The target was molybdopterin-guanine dinucleotide biosynthesis protein B from Pseudomonadota, or possibly one domain of it.

Target sequence: MKILAVSGWSGAGKTTLIAALIPLLKARGLSVSTVKHAHHGVTLDKPGKDSFVHAEAGAREVILTTQDGFAVFSRQPAPLEALLARLTPVDLVLVEGFKAEALPRLSVYREALGKPAPWPDEHLLAVAADTPLPNCPVAVLPLDKPGDIADFLIPALGLNKTGNG

The site spanned a helical face, several strands and neighbouring loops. The starting design was an 87-residue minibinder.

Starting sequence: SKEIEFTWYLKNGEEMLISIEQDEDGKFSAEVDIIALREPSEKEVKRLIKIAKNVVRLAIKELFGVEVDDDFPIDIDINYPGGKISN

In silico complex, binder last:
């Protein structure tokens, strides 16, 4: 199981890129899961309505389900390592929002945000950008070409089925 | 403001990445990124959009305690290997 951090400033398009990459990676025969850490916590501890889910009174996990599908919510904070251990094994986990982790990193960059360059960063594999970055010490990939980004990531993360598949 | 992000798992192996935000005025906005395994037909697009809208309304009701109208605007993208379809 390989892990890639997807980073960038708020509004840079991290979630949009992740959503575009998942079907492309799956089409290339890879299983993919995501983990996200929210910057601002939401407290769901107020039972002010008749129809709240079973998050009240110490429930650790809450399941919301219909005939069409389901979601699982956990009220218990956990470090990234513990979250990864709960996942069904997959080829790649895309991680968003864990800034301090020492993970291989794809940074999303938009010129219009006016934010600092994501380098230097010893874990940076590439920058997905909407503008040329001539001083960038790593590969610069077109943000609007997620197929090219997927093709870069596979060998860079060792996700190739080498020789036998 | 309050924000929640989650994945909704569909029966067919499709997924929805859902983001719901409530601003300081109590107004909701929602974005849904649907992950499809292949280009959906027009019938499948209508099905996925309907499910996404129902799931967002259900989540707002169950997690925030608020009912929103059937015509509550939701930004929906359907992502598949060859492209993207927006509502």
């Amino acid at each position: 199981m390989k892990i890639l951090a997807v980073s960038g400033w708020s509004g840079a398009g991290k979630t949009t890129l992740i959503a575009a990459l998942i079907p492309l990676l799956k089409a290339r025969g890879l299983s993919v899961s995501t983990v996200k850490h929210a910057h601002h916590g939401v407290t769901l501890d107020k039972p002010g309505k008749d129809s709240f889910v079973h998050a009240e009174a110490g429930a650790r996990e809450v399941i919301l389900t219909t005939q069409d599908g389901f979601a699982v919510f956990s009220r218990q904070p956990a470090p990234l390592e513990a979250l990864l251990a709960r996942l069904t094994p997959v080829d790649l986990v895309l991680v968003e929002g864990f800034k301090a982790e020492a993970l291989p990193r794809l940074s999303v960059y938009r010129e219009a945000l006016g934010k600092p360059a994501p380098w230097p960063d010893e874990h940076l594999l590439a920058v997905a950008a909407d503008t040329p970055l001539p001083n960038c010490p790593v590969a610069v990939l077109p943000l609007d070409k997620p197929g090219d980004i997927a093709d870069f990531l596979i060998p860079a993360l060792g996700l190739n089925k080498t020789g036998n598949g | 403001s309050k924000e929640i992000e989650f994945t909704w798992y569909l029966k067919n192996g499709e997924e929805m990445l859902i983001s719901i935000e409530q601003d300081e005025d109590g107004k909701f906005s929602a974005e849904v990124d649907i992950i499809a395994l292949r280009e959906p037909s027009e019938k499948e697009v209508k099905r996925l959009i309907k499910i996404a809208k129902n799931v967002v309304r259900l989540a707002i009701k169950e997690l925030f305690g608020v009912e929103v109208d059937d015509d509550f605007p939701i930004d929906i993208d359907i992502n598949y290997p060859g492209g993207k379809i927006s509502n």

The binder's first strand ran alongside the target strand carrying F70, A71 and F73, while its third strand lay against the target helix around A19 and P23. All structures and outcomes described here came from computation, and none was checked by experiment. Each mutant was made from, and compared with, the reference, meaning the best design up to that point.

## Mutant 1: D33Y

D33, on the binder's third strand, rested against target A19. With tyrosine there, computed binding went up sharply, and the mutant became the reference. Y33 covered target T15, T16 and A19 and hydrogen-bonded to T16, while binder L63 gained contact with target L44. The broad ring probably suited these small helical residues better than a short, charged side chain.

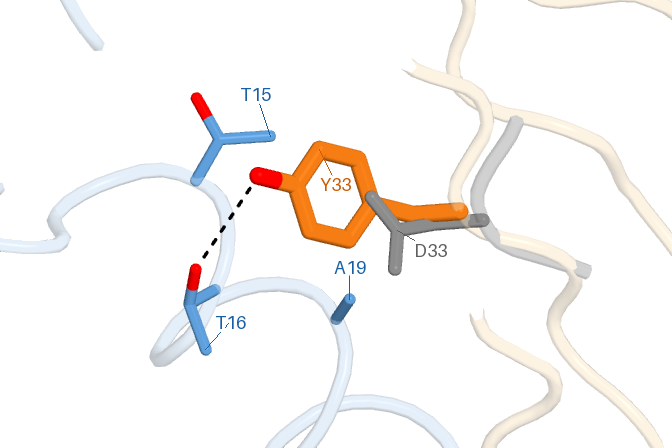
D33Y beside target T15, T16 and A19, with the old side chain gray, the new one orange and target residues blue. Throughout, dashed lines are the polar contacts of just the one model drawn; a bond that most other predictions lack is treated as absent in the text.

## Mutant 2: K11N

The binder's loop residue K11 only grazed target Q67 and D68. Asparagine was predicted to be harmless, and the reference stayed. N11 lay against D68 and hydrogen-bonded to the backbones of both residues, so extra contacts brought no evident gain.

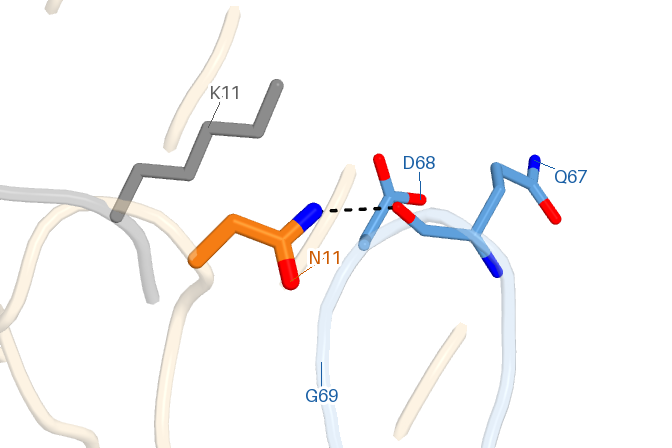
K11N near target Q67, D68 and G69.

## Mutant 3: R47Q

R47, on the binder's helix, formed a salt bridge with target D68. Computed binding hardly moved with glutamine, which was not kept. Q47 made no lasting target contact, suggesting that the bridge had contributed little.

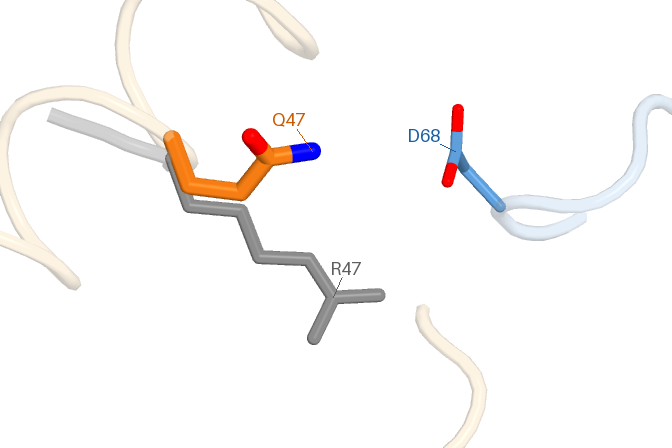
R47Q and target D68.

## Mutant 4: E5P

On the binder's first strand, E5 leaned on target K36 and formed a salt bridge with it. The proline mutant was expected to be a stronger binder and became the reference. P5 touched target K36 and A38, and binder E3 took over the bridge. Binder K2 and L58 also gained contacts with target V42 and L64, respectively. Proline restricts the backbone and may have favored a shape that fitted here.

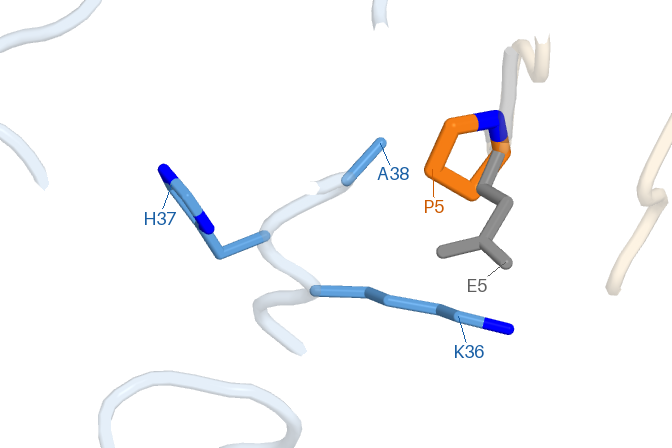
E5P beside target K36, H37 and A38.

## Mutant 5: F6I+Y33E

Binder F6 sat against target A71 and F73, and Y33 against target T15, T16 and A19. Replacing both was predicted to be very harmful, and the pair was dropped. No reliable bound arrangement emerged. Losing both rings plausibly removed important packing, though their shares could not be separated.

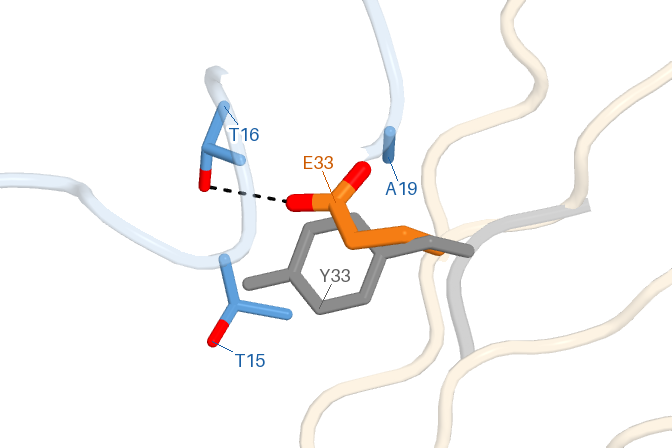
Y33E, one of the paired mutations, with target T15, T16 and A19.

## Mutant 6: F6M

This mutation changed only F6, the first-strand ring against target A71 and F73. Computed binding went down, so phenylalanine stayed. M6 reached F73 but lost A71, suggesting that a flexible hydrophobic chain filled this patch less well than a flat ring.

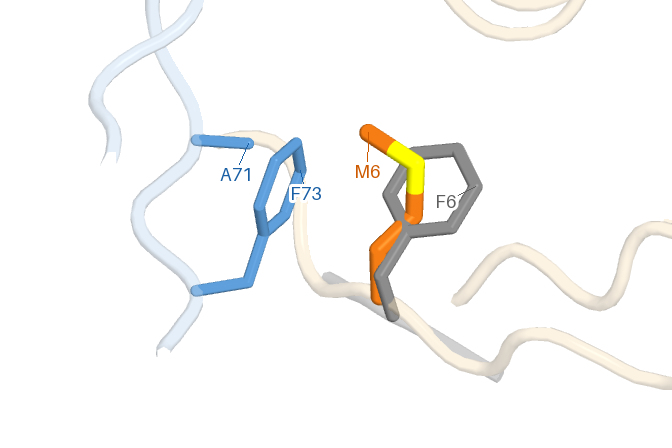
F6M beside target A71 and F73.

## Mutant 7: Y33G

Glycine removed the binder side chain covering target T15, T16 and A19. The mutant was expected to be a much weaker binder and was set aside. G33 scarcely reached T16 and A19, and the binder shifted: its E3 left target K36 and H40, bridged to target K14 and approached the like-charged E96. The tyrosine had apparently helped to position the whole binder.

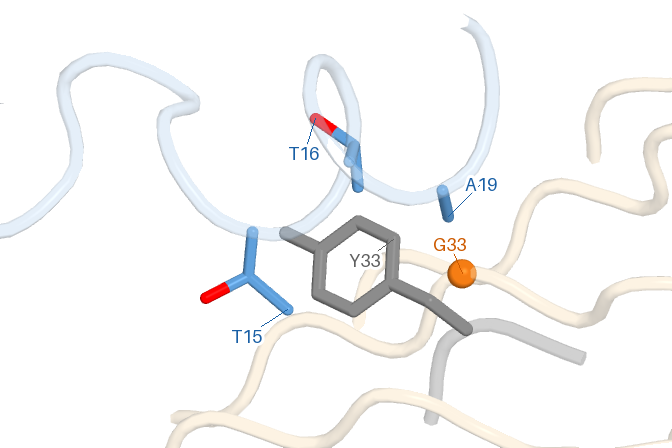
Y33G with target T15, T16 and A19.

## Mutant 8: K2M+F6I

Binder K2 touched target V42, while F6 contacted target A71 and F73. Computed binding went down steeply, and neither mutation was kept. M2 still touched V42, but I6 held only F73, and binder W8 lost target T65. Given F6M, the missing ring was the likelier cause, although neither mutation was tried alone.

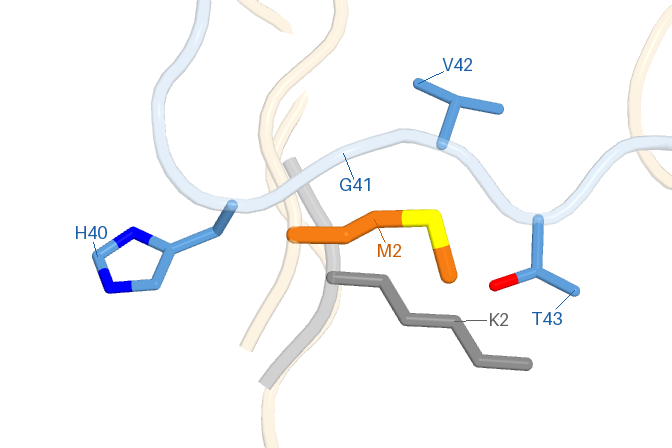
K2M, one of the paired mutations, near target H40, G41, V42 and T43.

## Mutant 9: Y9R

Binder Y9 lay against target F70, their backbones joined by a hydrogen bond. Arginine was predicted to be harmless, leaving the reference unchanged. R9 preserved both interactions, probably because backbone pairing between strands does not require a particular side chain.

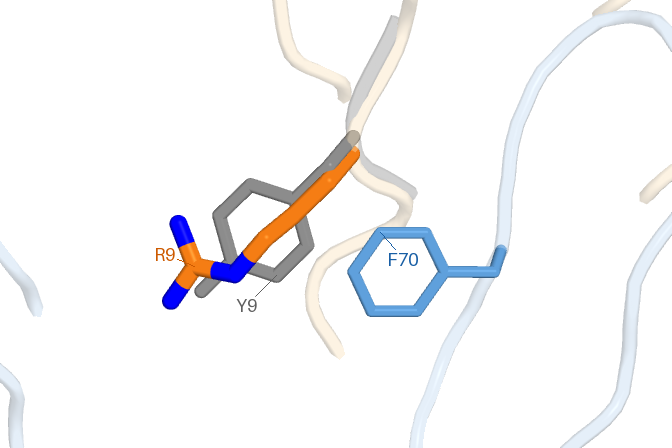
Y9R beside target F70.

## Mutant 10: P5R+L17P

Binder P5 contacted target K36 and A38, and L17, on the second strand, contacted target A19. Together the mutations were predicted to be severely harmful and were discarded. The binder could not be placed with confidence. Proline may have disrupted the second strand's hydrogen bonding, or arginine may have been repelled by K36.

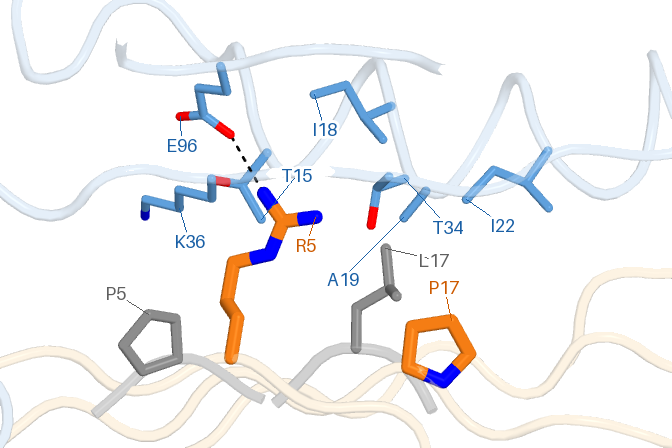
P5R+L17P among target residues including A19, I22, T34 and K36.

## Mutant 11: F6K

Lysine replaced the binder ring lying on target A71 and F73. A far weaker binder was expected, and F6 was retained. No dependable complex was obtained, consistent with the cost of burying a charge against a nonpolar patch.

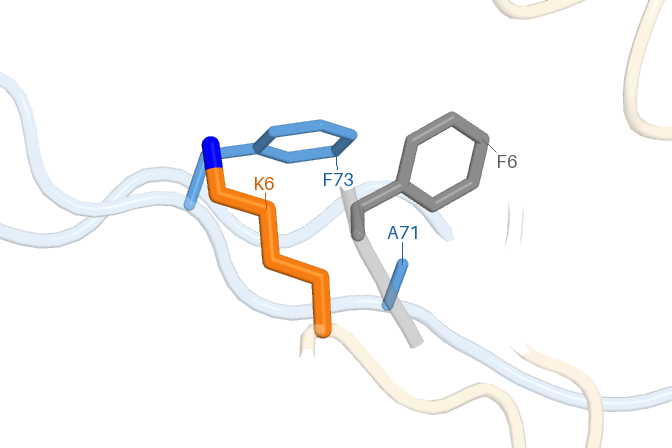
F6K, laid onto the earlier design's pose, with target A71 and F73.

## Mutant 12: Y9H+K11N

Binder Y9 paired with target F70, and in this reference K11 hydrogen-bonded to the backbone of target Q67. Computed binding went up, making this double mutant the reference. H9 kept the F70 interactions, while N11 kept the Q67 bond and added packing and a backbone hydrogen bond with target D68. Binder K2 lost target V42. Closer pairing with the loop may have helped, but K11N had been neutral in an earlier reference and Y9H was never tried alone, so neither earned sole credit.

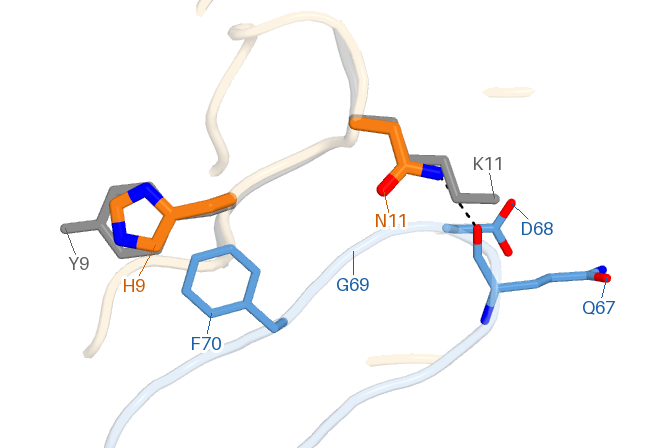
Y9H+K11N along target Q67, D68, G69 and F70.

## Mutant 13: E15D

E15, on the binder's second strand, formed a salt bridge with target K26. Shortening it left computed binding about level, and the reference stood. D15 had no persistent target contact, while binder L63 picked up target L44. This bridge, too, seemed dispensable.

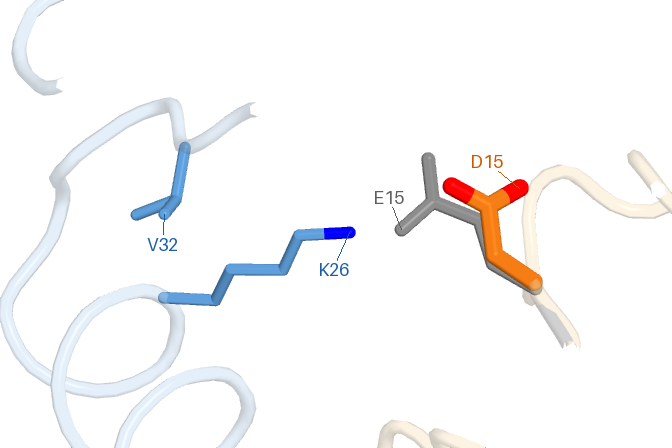
E15D near target K26 and V32.

## Mutant 14: K2R

Binder K2 now only brushed target H40, G41, T43 and L44. Arginine was predicted to be harmless but was not adopted. Binder L63 gained target L44, yet R2 stayed just as loosely engaged with the loop, which probably explained the indifference.

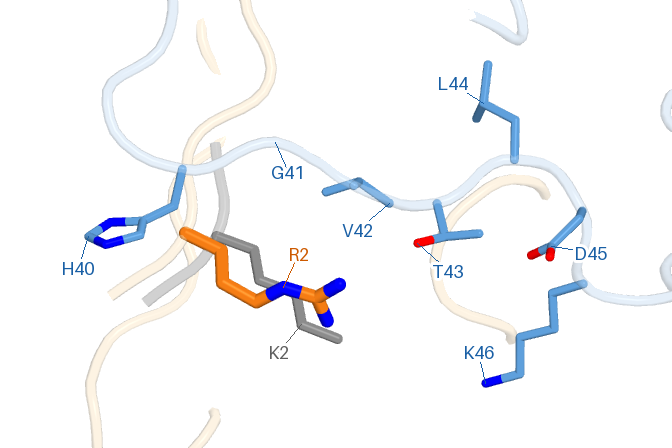
K2R beside the target stretch from H40 to K46.

## Mutant 15: S1N

The binder's first residue made only glancing contact with target H40. The asparagine mutant was expected to bind about equally well and was not kept. N1 likewise skimmed H40, as might be expected of a loose chain end.

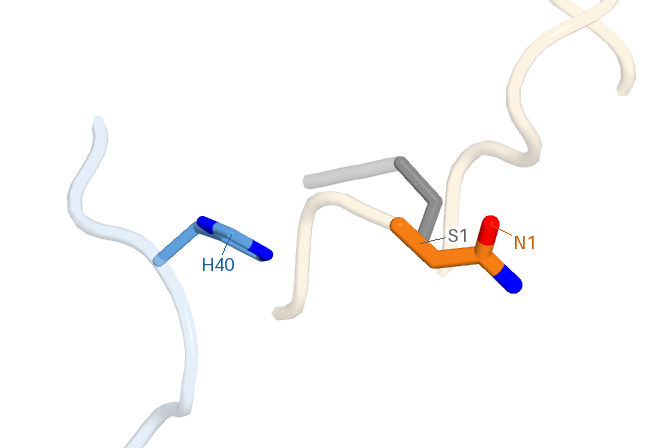
S1N and target H40.

## Mutant 16: I51F+Y80W

I51, on the binder's helix, rested on target D68, and Y80, on its fourth strand, hardly reached target P23. Enlarging both was predicted to be harmful, so the reference stayed. F51 and W80 made the same contacts as their predecessors, leaving the decline unexplained.

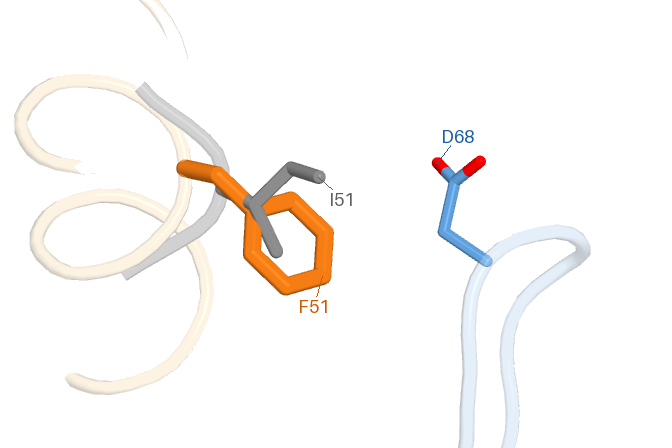
I51F, one of the paired mutations, beside target D68.

## Mutant 17: E3K

Binder E3 formed a salt bridge with target K36, touched A38 and shared a backbone hydrogen bond with H40. Reversing its charge sent computed binding far down, and the mutation was rejected. K3 retained only a faint contact with A38, although binder Y33 regained its hydrogen bond to target T16. Repulsion from K36 probably loosened this end of the strand.

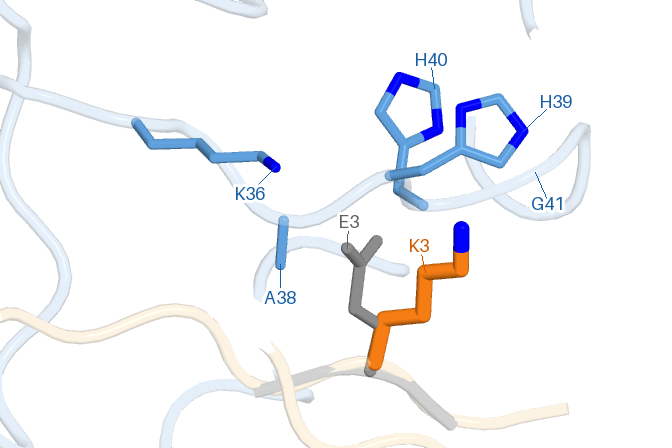
E3K near target K36, A38 and H40.

## Mutant 18: E3K+L63K

Binder E3 engaged target K36, A38 and H40, while L63, on the helix, lay against target F73. This mutant was expected to be a much weaker binder and was not retained. K3 had no stable target contact, whereas K63 still touched F73. E3K alone had produced a large predicted loss, so the effect of L63K remained unclear.

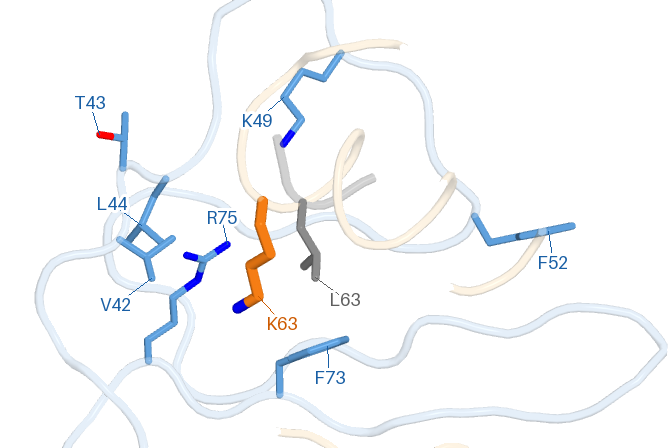
L63K, one of the paired mutations, among target residues including L44, K49, F52 and F73.

## The final design

The best design was mutant 12, carrying E5P+Y9H+K11N+D33Y. It was expected to be a much stronger binder than the start, and its interface was predicted with confidence.

Final sequence: SKEIPFTWHLNNGEEMLISIEQDEDGKFSAEVYIIALREPSEKEVKRLIKIAKNVVRLAIKELFGVEVDDDFPIDIDINYPGGKISN

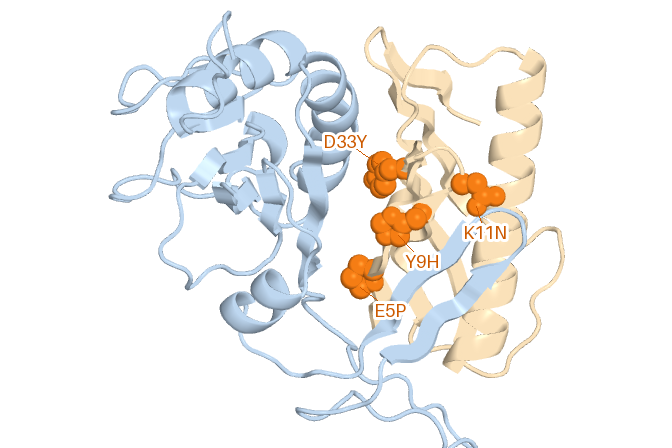
The final complex, with the target pale blue, the binder pale orange and side chains that differ from the start as orange spheres.

## What the predictions favored

The predictions favored aromatic rings at two binder positions: phenylalanine at 6 against target A71 and F73, and tyrosine at 33 across target T15, T16 and A19. Near target K36, they favored glutamate at binder position 3 and proline at 5. Histidine at 9 and asparagine at 11 were favored as a pair, bonding to the target backbone at Q67, D68 and F70. Binder W8 and I35 also packed broadly, on the target's strands and helix respectively, but were never varied.

Binder positions 1, 2, 15 and 47 tolerated the single mutations tried, even when a salt bridge disappeared. The changes to avoid, by these predictions, were removing either key ring, placing a positive charge at 3 or 6, and the combinations P5R+L17P and I51F+Y80W.